# Reading an Antibody Interface on an SH3b Domain

## The target and its site

The target is an SH3b domain-containing protein from the bacterium Phreatobacter. The binder is an antibody Fv, with a heavy chain (HC) and a light chain (LC). Residues are numbered sequentially along each chain shown.

Target sequence: MTRLPSHARRTALAAAVCALMGAASPAHAINAVCEVLPTSDGFAALRAGPSTDARLIARMKTGHSVHLRARNQGEVIRSGPWTQVIYWPNGELYIPSQPEFRTGQIGWVAQRLIGDCG

Starting binder: VH: QVQLKESGPGLVAPSQSLSITCTVSGFSITKSIFSWIRQPPGKGLEWLGVIVGKIKVYYNSAFLSRLSISKDNSKSQVFLKMNSLQTDDTAIYYCVRQEGSGRGVWGAGTTVTVSS VL: DVLMTQTPLSLPVSLGDQASISCRSSQSLLLGDGNNYLEWYLQKPGQSPQLLIYKGSNRASGVPDRFSGSGSGTDFTLKINRVEAEDLGLYYCFQILHLPWTFGGGTKLEIK

Predicted starting complex, target first:
Amino acid sequence: MTRLPSHARRTALAAAVCALMGAASPAHAINAVCEVLPTSDGFAALRAGPSTDARLIARMKTGHSVHLRARNQGEVIRSGPWTQVIYWPNGELYIPSQPEFRTGQIGWVAQRLIGDCG
Amino acid sequence: QVQLKESGPGLVAPSQSLSITCTVSGFSITKSIFSWIRQPPGKGLEWLGVIVGKIKVYYNSAFLSRLSISKDNSKSQVFLKMNSLQTDDTAIYYCVRQEGSGRGVWGAGTTVTVSS
Amino acid sequence: DVLMTQTPLSLPVSLGDQASISCRSSQSLLLGDGNNYLEWYLQKPGQSPQLLIYKGSNRASGVPDRFSGSGSGTDFTLKINRVEAEDLGLYYCFQILHLPWTFGGGTKLEIK
């Protein structure tokens, strides 16, 4: 069973973190709901992994909501310039109390394409 | 930092309506989740309702149709209205911003006294 | 409505003691995402409640490590390893999974 992507990612992440931390998204978000920012194509890609080569899950239109995913310690789940989010079709927003919350699509989006978190 | 400040009428006569404004600073409220919670004197906390995102509102059914929660994103304000006040509606009323991870940020609260 | 039962209602302690507060939910607070939607709050005299623990076991930012939350599903515990004077007040558990969201009845932590 080949598991080396995690080691390569850790090494690459350490180097990328040094380069990107000063300009990137906050390491600890106060608000967990963000908005897809304007792009030239009118959407941000939701992907199955933290890579432009990963399978496309959805095209999230500008202005749609995404729900940031966090570890048990409250830290946003990130991989280099990617952050993990939950997205519902048409940019809907659900809370855990709603059955629809569990239908959210979990995936990765480039951090620079989301903002206005709050 | 995120700050929440409630502003209400202080004293209200029975059978009248209550309006409280929560003014939010430090972030945009457009996609945020807000609860209203109250605490009667010497008693515990009671959850009144939540507004989710733009327009979804869920109320505690114990207050039936007496409650209305809304917000104005352009003014960074969240509103609570409550009709048909009685003396047992006397309480401190809190505005609470819910994070997507369930971590709440609370205002200082505003005291509303219902008395003739 | 989900009933949240806190015990004890009053917990007299000496400074430096360990304190333990129980919260029991009439329905499971564990969602299929692996999270428990249970919070603990401290309300100091004259103040608004402040978050101590979220998702059952995670300390909020700035909360001292003498506070810990444990449990899952229906049974949750807040522990204070060494009670300090600033820890005195009312403790509430709060479930945010089932509408309407509901609080426990509170536990008053006070000096003997």

The poses and the outcomes below are all computed from predicted structures, judged at the binding interface; none is measured.

The site combines several kinds of surface. Target E35, E92 and D116 carry negative charge. Target L93, I95 and P96 form a mostly nonpolar strip, with the polar S97 beside it. Target N72 and Q73 offer hydrogen-bonding groups, while R69, R71 and R102 are positively charged.

In the starting model, HC K31 lies against target V33 and E35, and HC K56 forms a salt bridge with E92. HC I33 and V52 cover the nonpolar strip. On the other chain, LC N58 reaches N72 and Q73, and CDR-L3 runs along P96 and S97.

Each design below changes the current lead, and its substitutions are carried forward only if it becomes the new lead.

## The light chain and the tip of CDR-H3

Q: The first design combines LC N58A in CDR-L2 with LC L99I in CDR-L3. How does it compare with the starting binder?

A: N58A/L99I is predicted to leave binding about unchanged, so the starting binder remains the current lead. LC N58 hydrogen-bonds to the backbone of target N72 and Q73; A58 loses those bonds but still touches N72. LC I99 stays against S97, as L99 did. One inference is that the lost bonds contribute little here, though the pose also shifts.

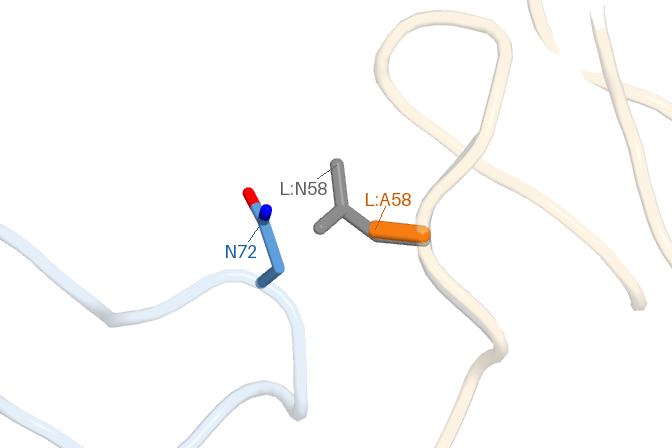
LC N58A, with the old side chain in gray, the new one in orange and target N72 in blue. Throughout, dashed lines are the polar contacts of just the one model drawn; the discussion ignores those that don't recur across predictions.

Q: Next come HC G100F in CDR-H3 and LC L99F in CDR-L3. What does this pair do?

A: G100F/L99F is predicted to strengthen binding, and it becomes the current lead. HC G100 has only a marginal contact with target H67, whereas F100 packs against I95 and P96. LC F99 keeps the contact with S97 that L99 had. The new aromatic surface on the nonpolar strip plausibly helps, but the two substitutions are not separated.

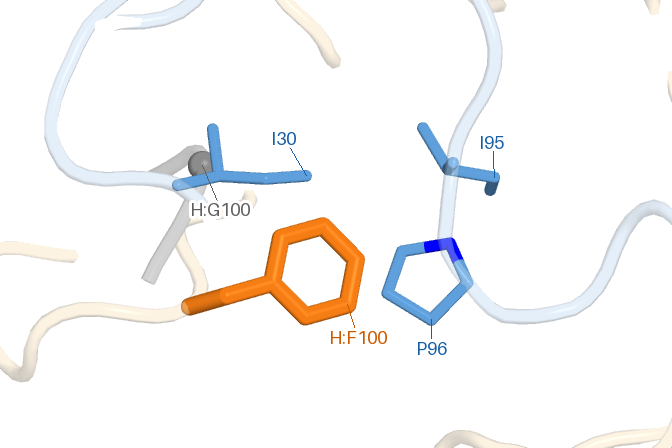
HC G100F, shown with target I30, I95 and P96.

Q: Now LC D33T in CDR-L1 is joined by LC Y54K, a framework position beside CDR-L2. Does the current lead change?

A: No: D33T/Y54K is predicted to leave binding about unchanged. LC Y54 packs on target Q73 and hydrogen-bonds to the backbone of G74, while K54 only grazes N72. LC D33 has a slight contact with F101, and T33 has none that lasts. HC K31 and S32 also lose hydrogen bonds, yet LC L31 gains packing on R102. The contacts do not explain why the balance stays level.

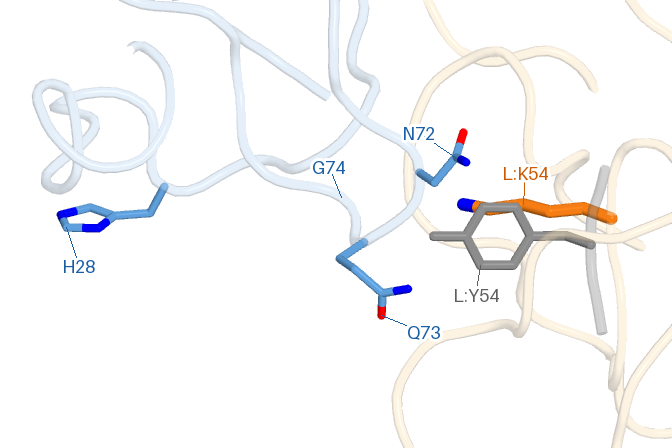
LC Y54K, shown with target H28, N72, Q73 and G74.

## The first loops and CDR-H2

Q: HC F27Y in CDR-H1 is paired with LC L31E in CDR-L1. What is the result?

A: The prediction for F27Y/L31E is binding about level with the current lead, which stays. HC F27 packs on target G118; Y27 touches it only lightly. LC L31 packs on P96 and F101, and E31 replaces that with a salt bridge to R102. An inference is that the opposite charges roughly offset the lost nonpolar packing.

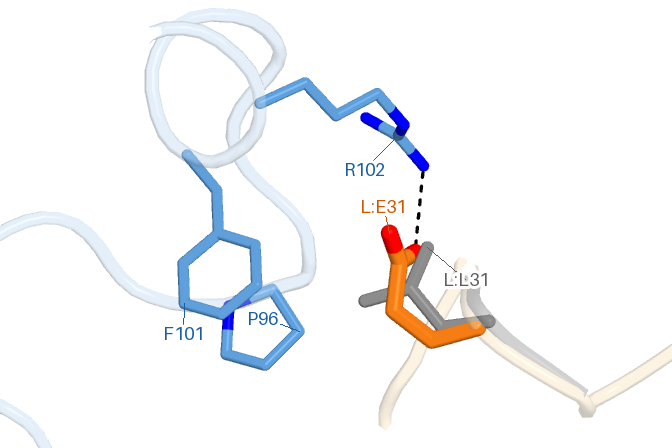
LC L31E, shown with target P96, F101 and R102.

Q: What follows from HC R103K in CDR-H3 together with LC N35Y in CDR-L1?

A: Binding is again predicted to be about unchanged by R103K/N35Y, and the current lead is kept. HC R103 skims target N31 and G74, while K103 packs on A29. LC N35 has no lasting contact, but Y35 packs on R71 and N72 and hydrogen-bonds to the backbone of A70 and R71. HC S32 loses its bond to the backbone of G118. Why the added contacts bring no predicted gain is not evident.

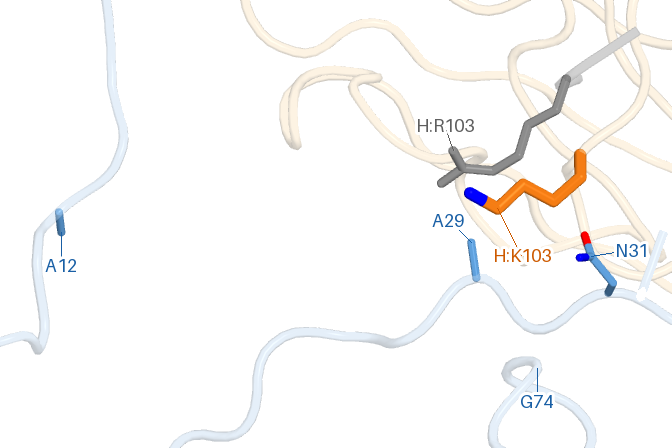
HC R103K, shown with target A12, A29, N31 and G74.

Q: HC V52P falls in CDR-H2, and LC F99A in CDR-L3. How does this design fare?

A: V52P/F99A is predicted to weaken binding by a large margin, so the current lead stands. HC V52 packs on target L93 and I95, and LC F99 on S97. With the two substitutions, the model finds no reliable placement for the binder, so the new contacts cannot be read. Proline's rigid ring may disturb CDR-H2, but that is an inference, and this design alone cannot assign the blame.

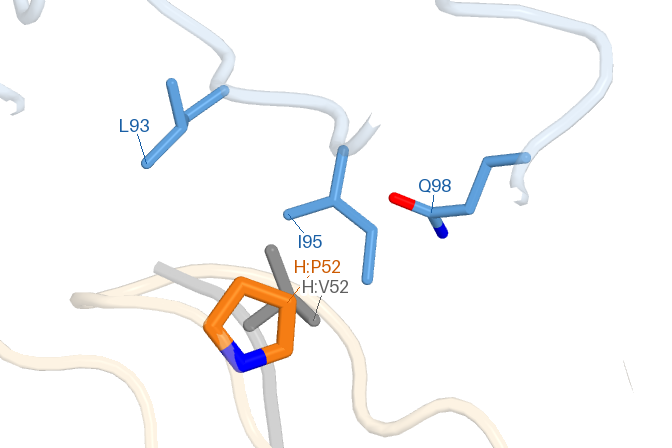
HC V52P, shown with target L93, I95 and Q98.

Q: HC S101P in CDR-H3 comes with LC L31F in CDR-L1. Is the current lead replaced?

A: It is not, since S101P/L31F is predicted to leave binding about the same. LC F31 packs on target P96 and F101 just as L31 does, which suits one nonpolar side chain standing in for another. HC S101 lightly touches I30 and G74; P101 lightly touches A32. The binder settles in a different pose, so equal outcomes need not mean equal geometry.

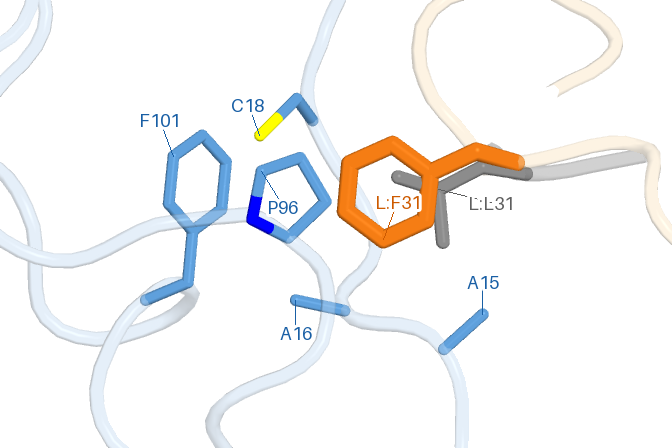
LC L31F, shown with target A15, A16, C18, P96 and F101.

## CDR-L3 and its neighbors

Q: HC G102S in CDR-H3 is combined with LC W101E in CDR-L3. What happens?

A: G102S/W101E is predicted to strengthen binding and becomes the current lead. LC W101 packs on target I95 and hydrogen-bonds to S97; E101 gives up I95 but keeps the bond and packs on S97. HC position 102 has no lasting contact before or after. Elsewhere, HC V50 gains I95 and HC F100 gains H67. A smaller, polar side chain may suit S97 better, though this is an inference and the pair is not separated.

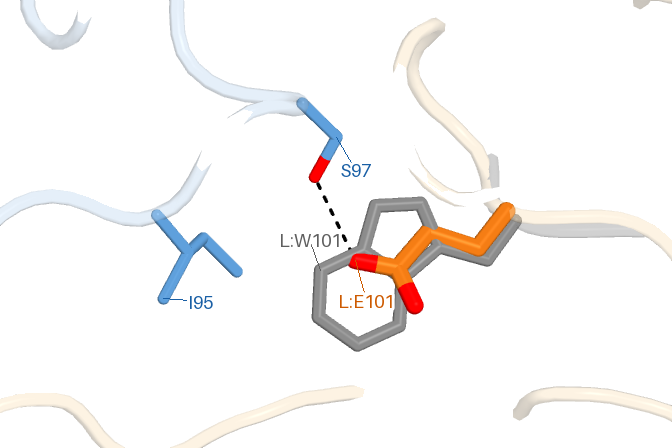
LC W101E, shown with target I95 and S97.

Q: Next are HC F27A in CDR-H1 and LC L97I in CDR-L3. What is their combined effect?

A: F27A/L97I is predicted to weaken binding, and the current lead remains. HC F27 has a light contact with target G118, which A27 loses. LC I97 still packs on P96, as L97 does. Losing the aromatic ring at HC 27 is a possible cause, but a change in side-chain shape at LC 97 cannot be excluded.

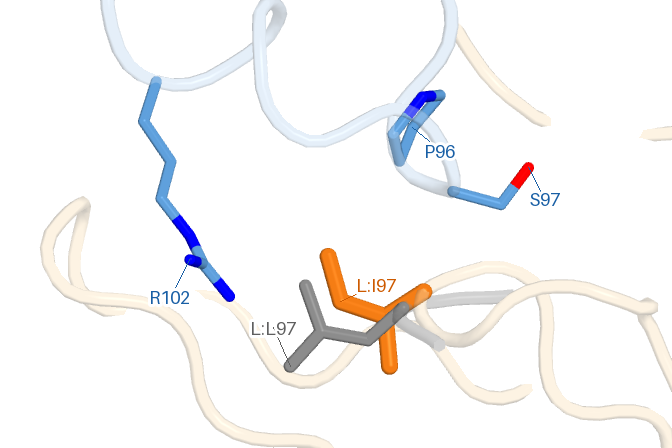
LC L97I, shown with target P96, S97 and R102.

Q: LC R59N in CDR-L2 joins LC F99A in CDR-L3. How does this compare?

A: R59N/F99A is predicted to keep binding about level, so nothing is carried forward. LC N59 brushes target Q73 much as R59 does. LC F99 packs on S97, while A99 only grazes it. HC F100 gains packing on G74 and V76, which may compensate. Because A99 is tolerated here, suspicion in the earlier V52P/F99A design leans toward V52P, though the lead has changed since.

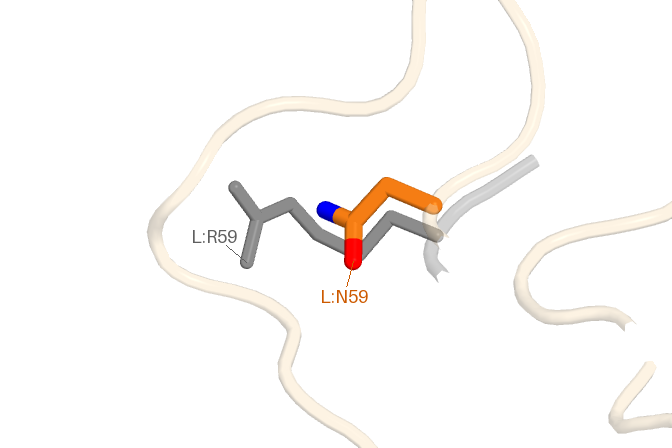
LC R59N, with no target residue close enough to be drawn.

## The heavy-chain loops

Q: HC K31R in CDR-H1 is paired with HC R103L in CDR-H3. What does the prediction say?

A: K31R/R103L is predicted to strengthen binding by a large margin, and it becomes the current lead. HC K31 already packs on target V33 and E35 and forms salt bridges with E35 and D116. R31 keeps all of this and adds packing on S65, plus hydrogen bonds to S65 and the backbone of G63. HC position 103 has no lasting contact either way. The likely reason is that arginine keeps the positive charge and offers more hydrogen-bonding groups, although R103L is not tested alone.

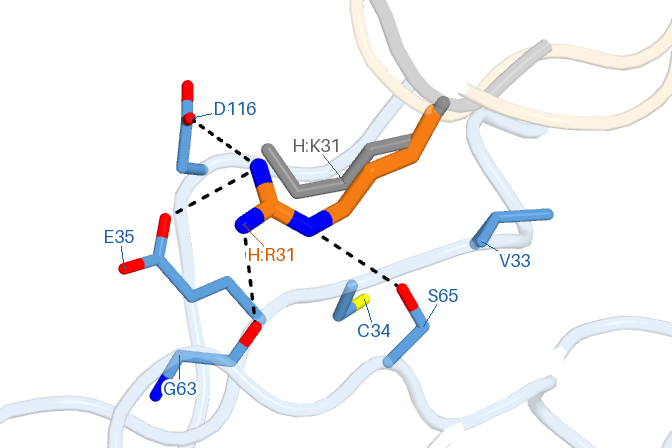
HC K31R, shown with target V33, C34, E35, G63, S65 and D116.

Q: Now HC Y58F in CDR-H2 is joined by HC S102E in CDR-H3. What is the outcome?

A: Y58F/S102E is predicted to weaken binding, leaving the current lead in place. HC F58 still packs on target Q98, as Y58 does. HC S102 now hydrogen-bonds to Q73, and E102 loses that bond. HC V2, F27 and S32 also lose contacts with A29, N31 and G118. The lost bond at 102 may contribute, but the pair is not separated.

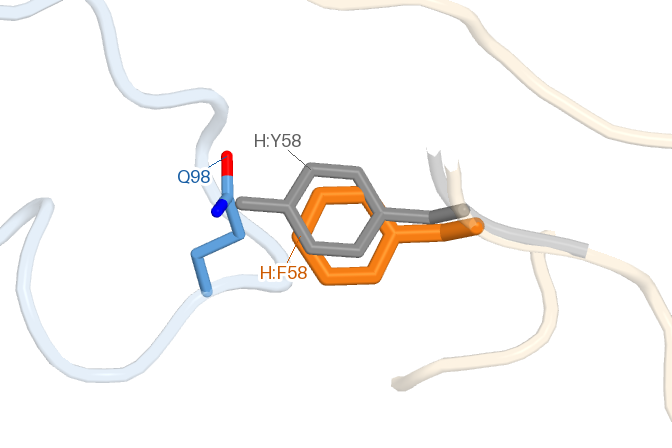
HC Y58F, shown with target Q98.

Q: HC G104Y in CDR-H3 is combined with LC L31Y in CDR-L1. How does the design fare?

A: Binding is predicted to weaken by a large margin with G104Y/L31Y, so the current lead is kept. LC Y31 packs on target F101 and R102, as L31 does, and HC position 104 touches nothing on the target before or after. HC R31 and S32 lose hydrogen bonds to the backbone of G63 and G118. A bulky side chain in place of glycine may disturb CDR-H3, but the contacts alone do not explain so large a drop.

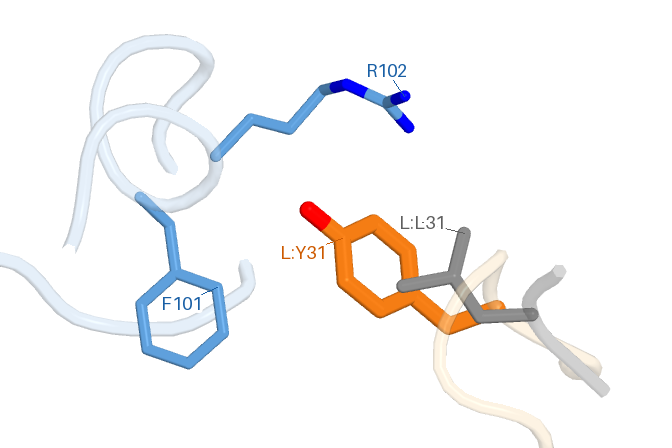
LC L31Y, shown with target F101 and R102.

## CDR-L2, CDR-L3 and CDR-H3

Q: What do LC A60T in CDR-L2 and LC I96L in CDR-L3 do together?

A: A60T/I96L is predicted to weaken binding, and the current lead holds. LC I96 packs on target P96 and pairs backbone to backbone with S97; L96 keeps the pairing but loses the packing. LC A60 barely meets Q73, and T60 has no lasting contact. HC R31 also loses its bonds to G63 and S65. Poorer nonpolar contact at P96 is a plausible factor, not an isolated one.

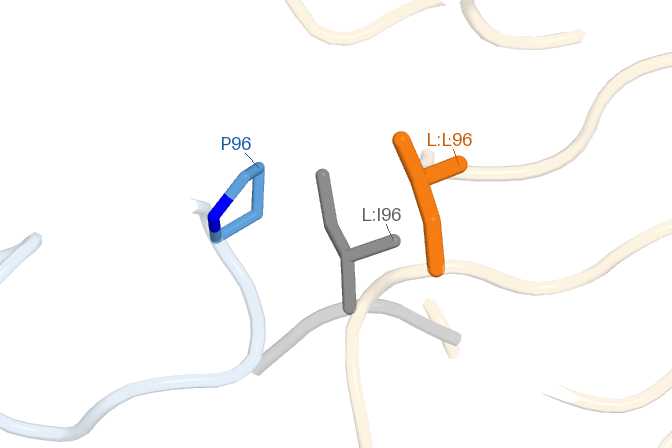
LC I96L, shown with target P96.

Q: HC S101N in CDR-H3 comes with LC R59Y in CDR-L2. Does this pair change the prediction?

A: S101N/R59Y is predicted to leave binding about unchanged, and the current lead stays. HC N101 packs on target P96, as S101 does. LC R59 has no lasting contact, whereas the backbone of Y59 hydrogen-bonds to N72 and Q73. HC F27 loses its packing on N31, which may offset part of that gain.

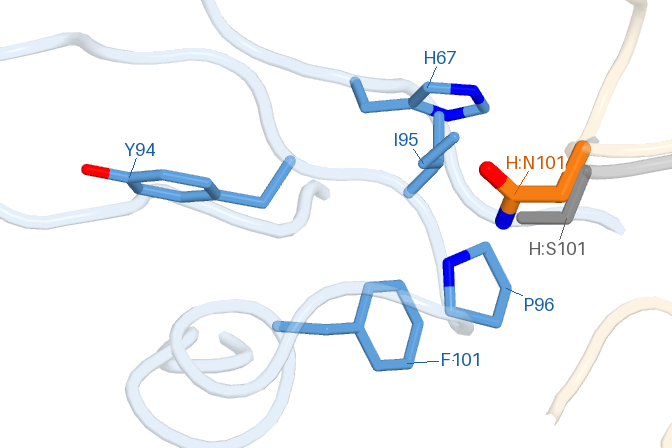
HC S101N, shown with target H67, Y94, I95, P96 and F101.

## The whole interface

The overall best is the K31R/R103L design, which also carries HC G100F/G102S and LC L99F/W101E. It is predicted to bind far more strongly than the starting binder, and its modelled interface is confident.

Final binder: VH: QVQLKESGPGLVAPSQSLSITCTVSGFSITRSIFSWIRQPPGKGLEWLGVIVGKIKVYYNSAFLSRLSISKDNSKSQVFLKMNSLQTDDTAIYYCVRQEFSSLGVWGAGTTVTVSS VL: DVLMTQTPLSLPVSLGDQASISCRSSQSLLLGDGNNYLEWYLQKPGQSPQLLIYKGSNRASGVPDRFSGSGSGTDFTLKINRVEAEDLGLYYCFQILHFPETFGGGTKLEIK

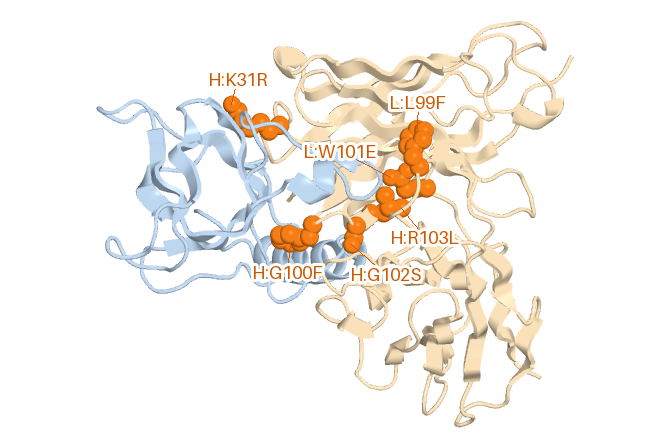
The whole final complex, with the target pale blue, the binder pale orange and the side chains that differ from the start as orange spheres.

## What this target wants from a binder

The predictions favor a positive side chain at HC 31, facing target E35 and D116. Arginine looks better than lysine there, with the caution that R103L came with it. HC K56 meets E92 in the same way and was never varied.

They also favor nonpolar side chains over the target's nonpolar surface. HC I33 and V52 cover L93 and I95, and proline at HC 52 is best avoided. Phenylalanine at HC 100 arrives in a stronger design and, in the final model, packs on I30, A32, H67, L68, A70 and Q73. At LC 96, isoleucine is the safer choice beside P96. At HC 27, an aromatic side chain seems safer than alanine.

Near S97 and Q73, small or polar groups fit: glutamate at LC 101 bonds to S97, and serine at HC 102 bonds to Q73. Glutamate at HC 102 appears only in a weaker design.

Some positions look forgiving. LC 99 accepts several nonpolar side chains, and LC 31 accepts leucine, phenylalanine or glutamate at about the same predicted strength. Tyrosine at LC 31 was seen only alongside G104Y, so its own effect is unknown. Glycine at HC 104 is best kept, even though it touches nothing on the target.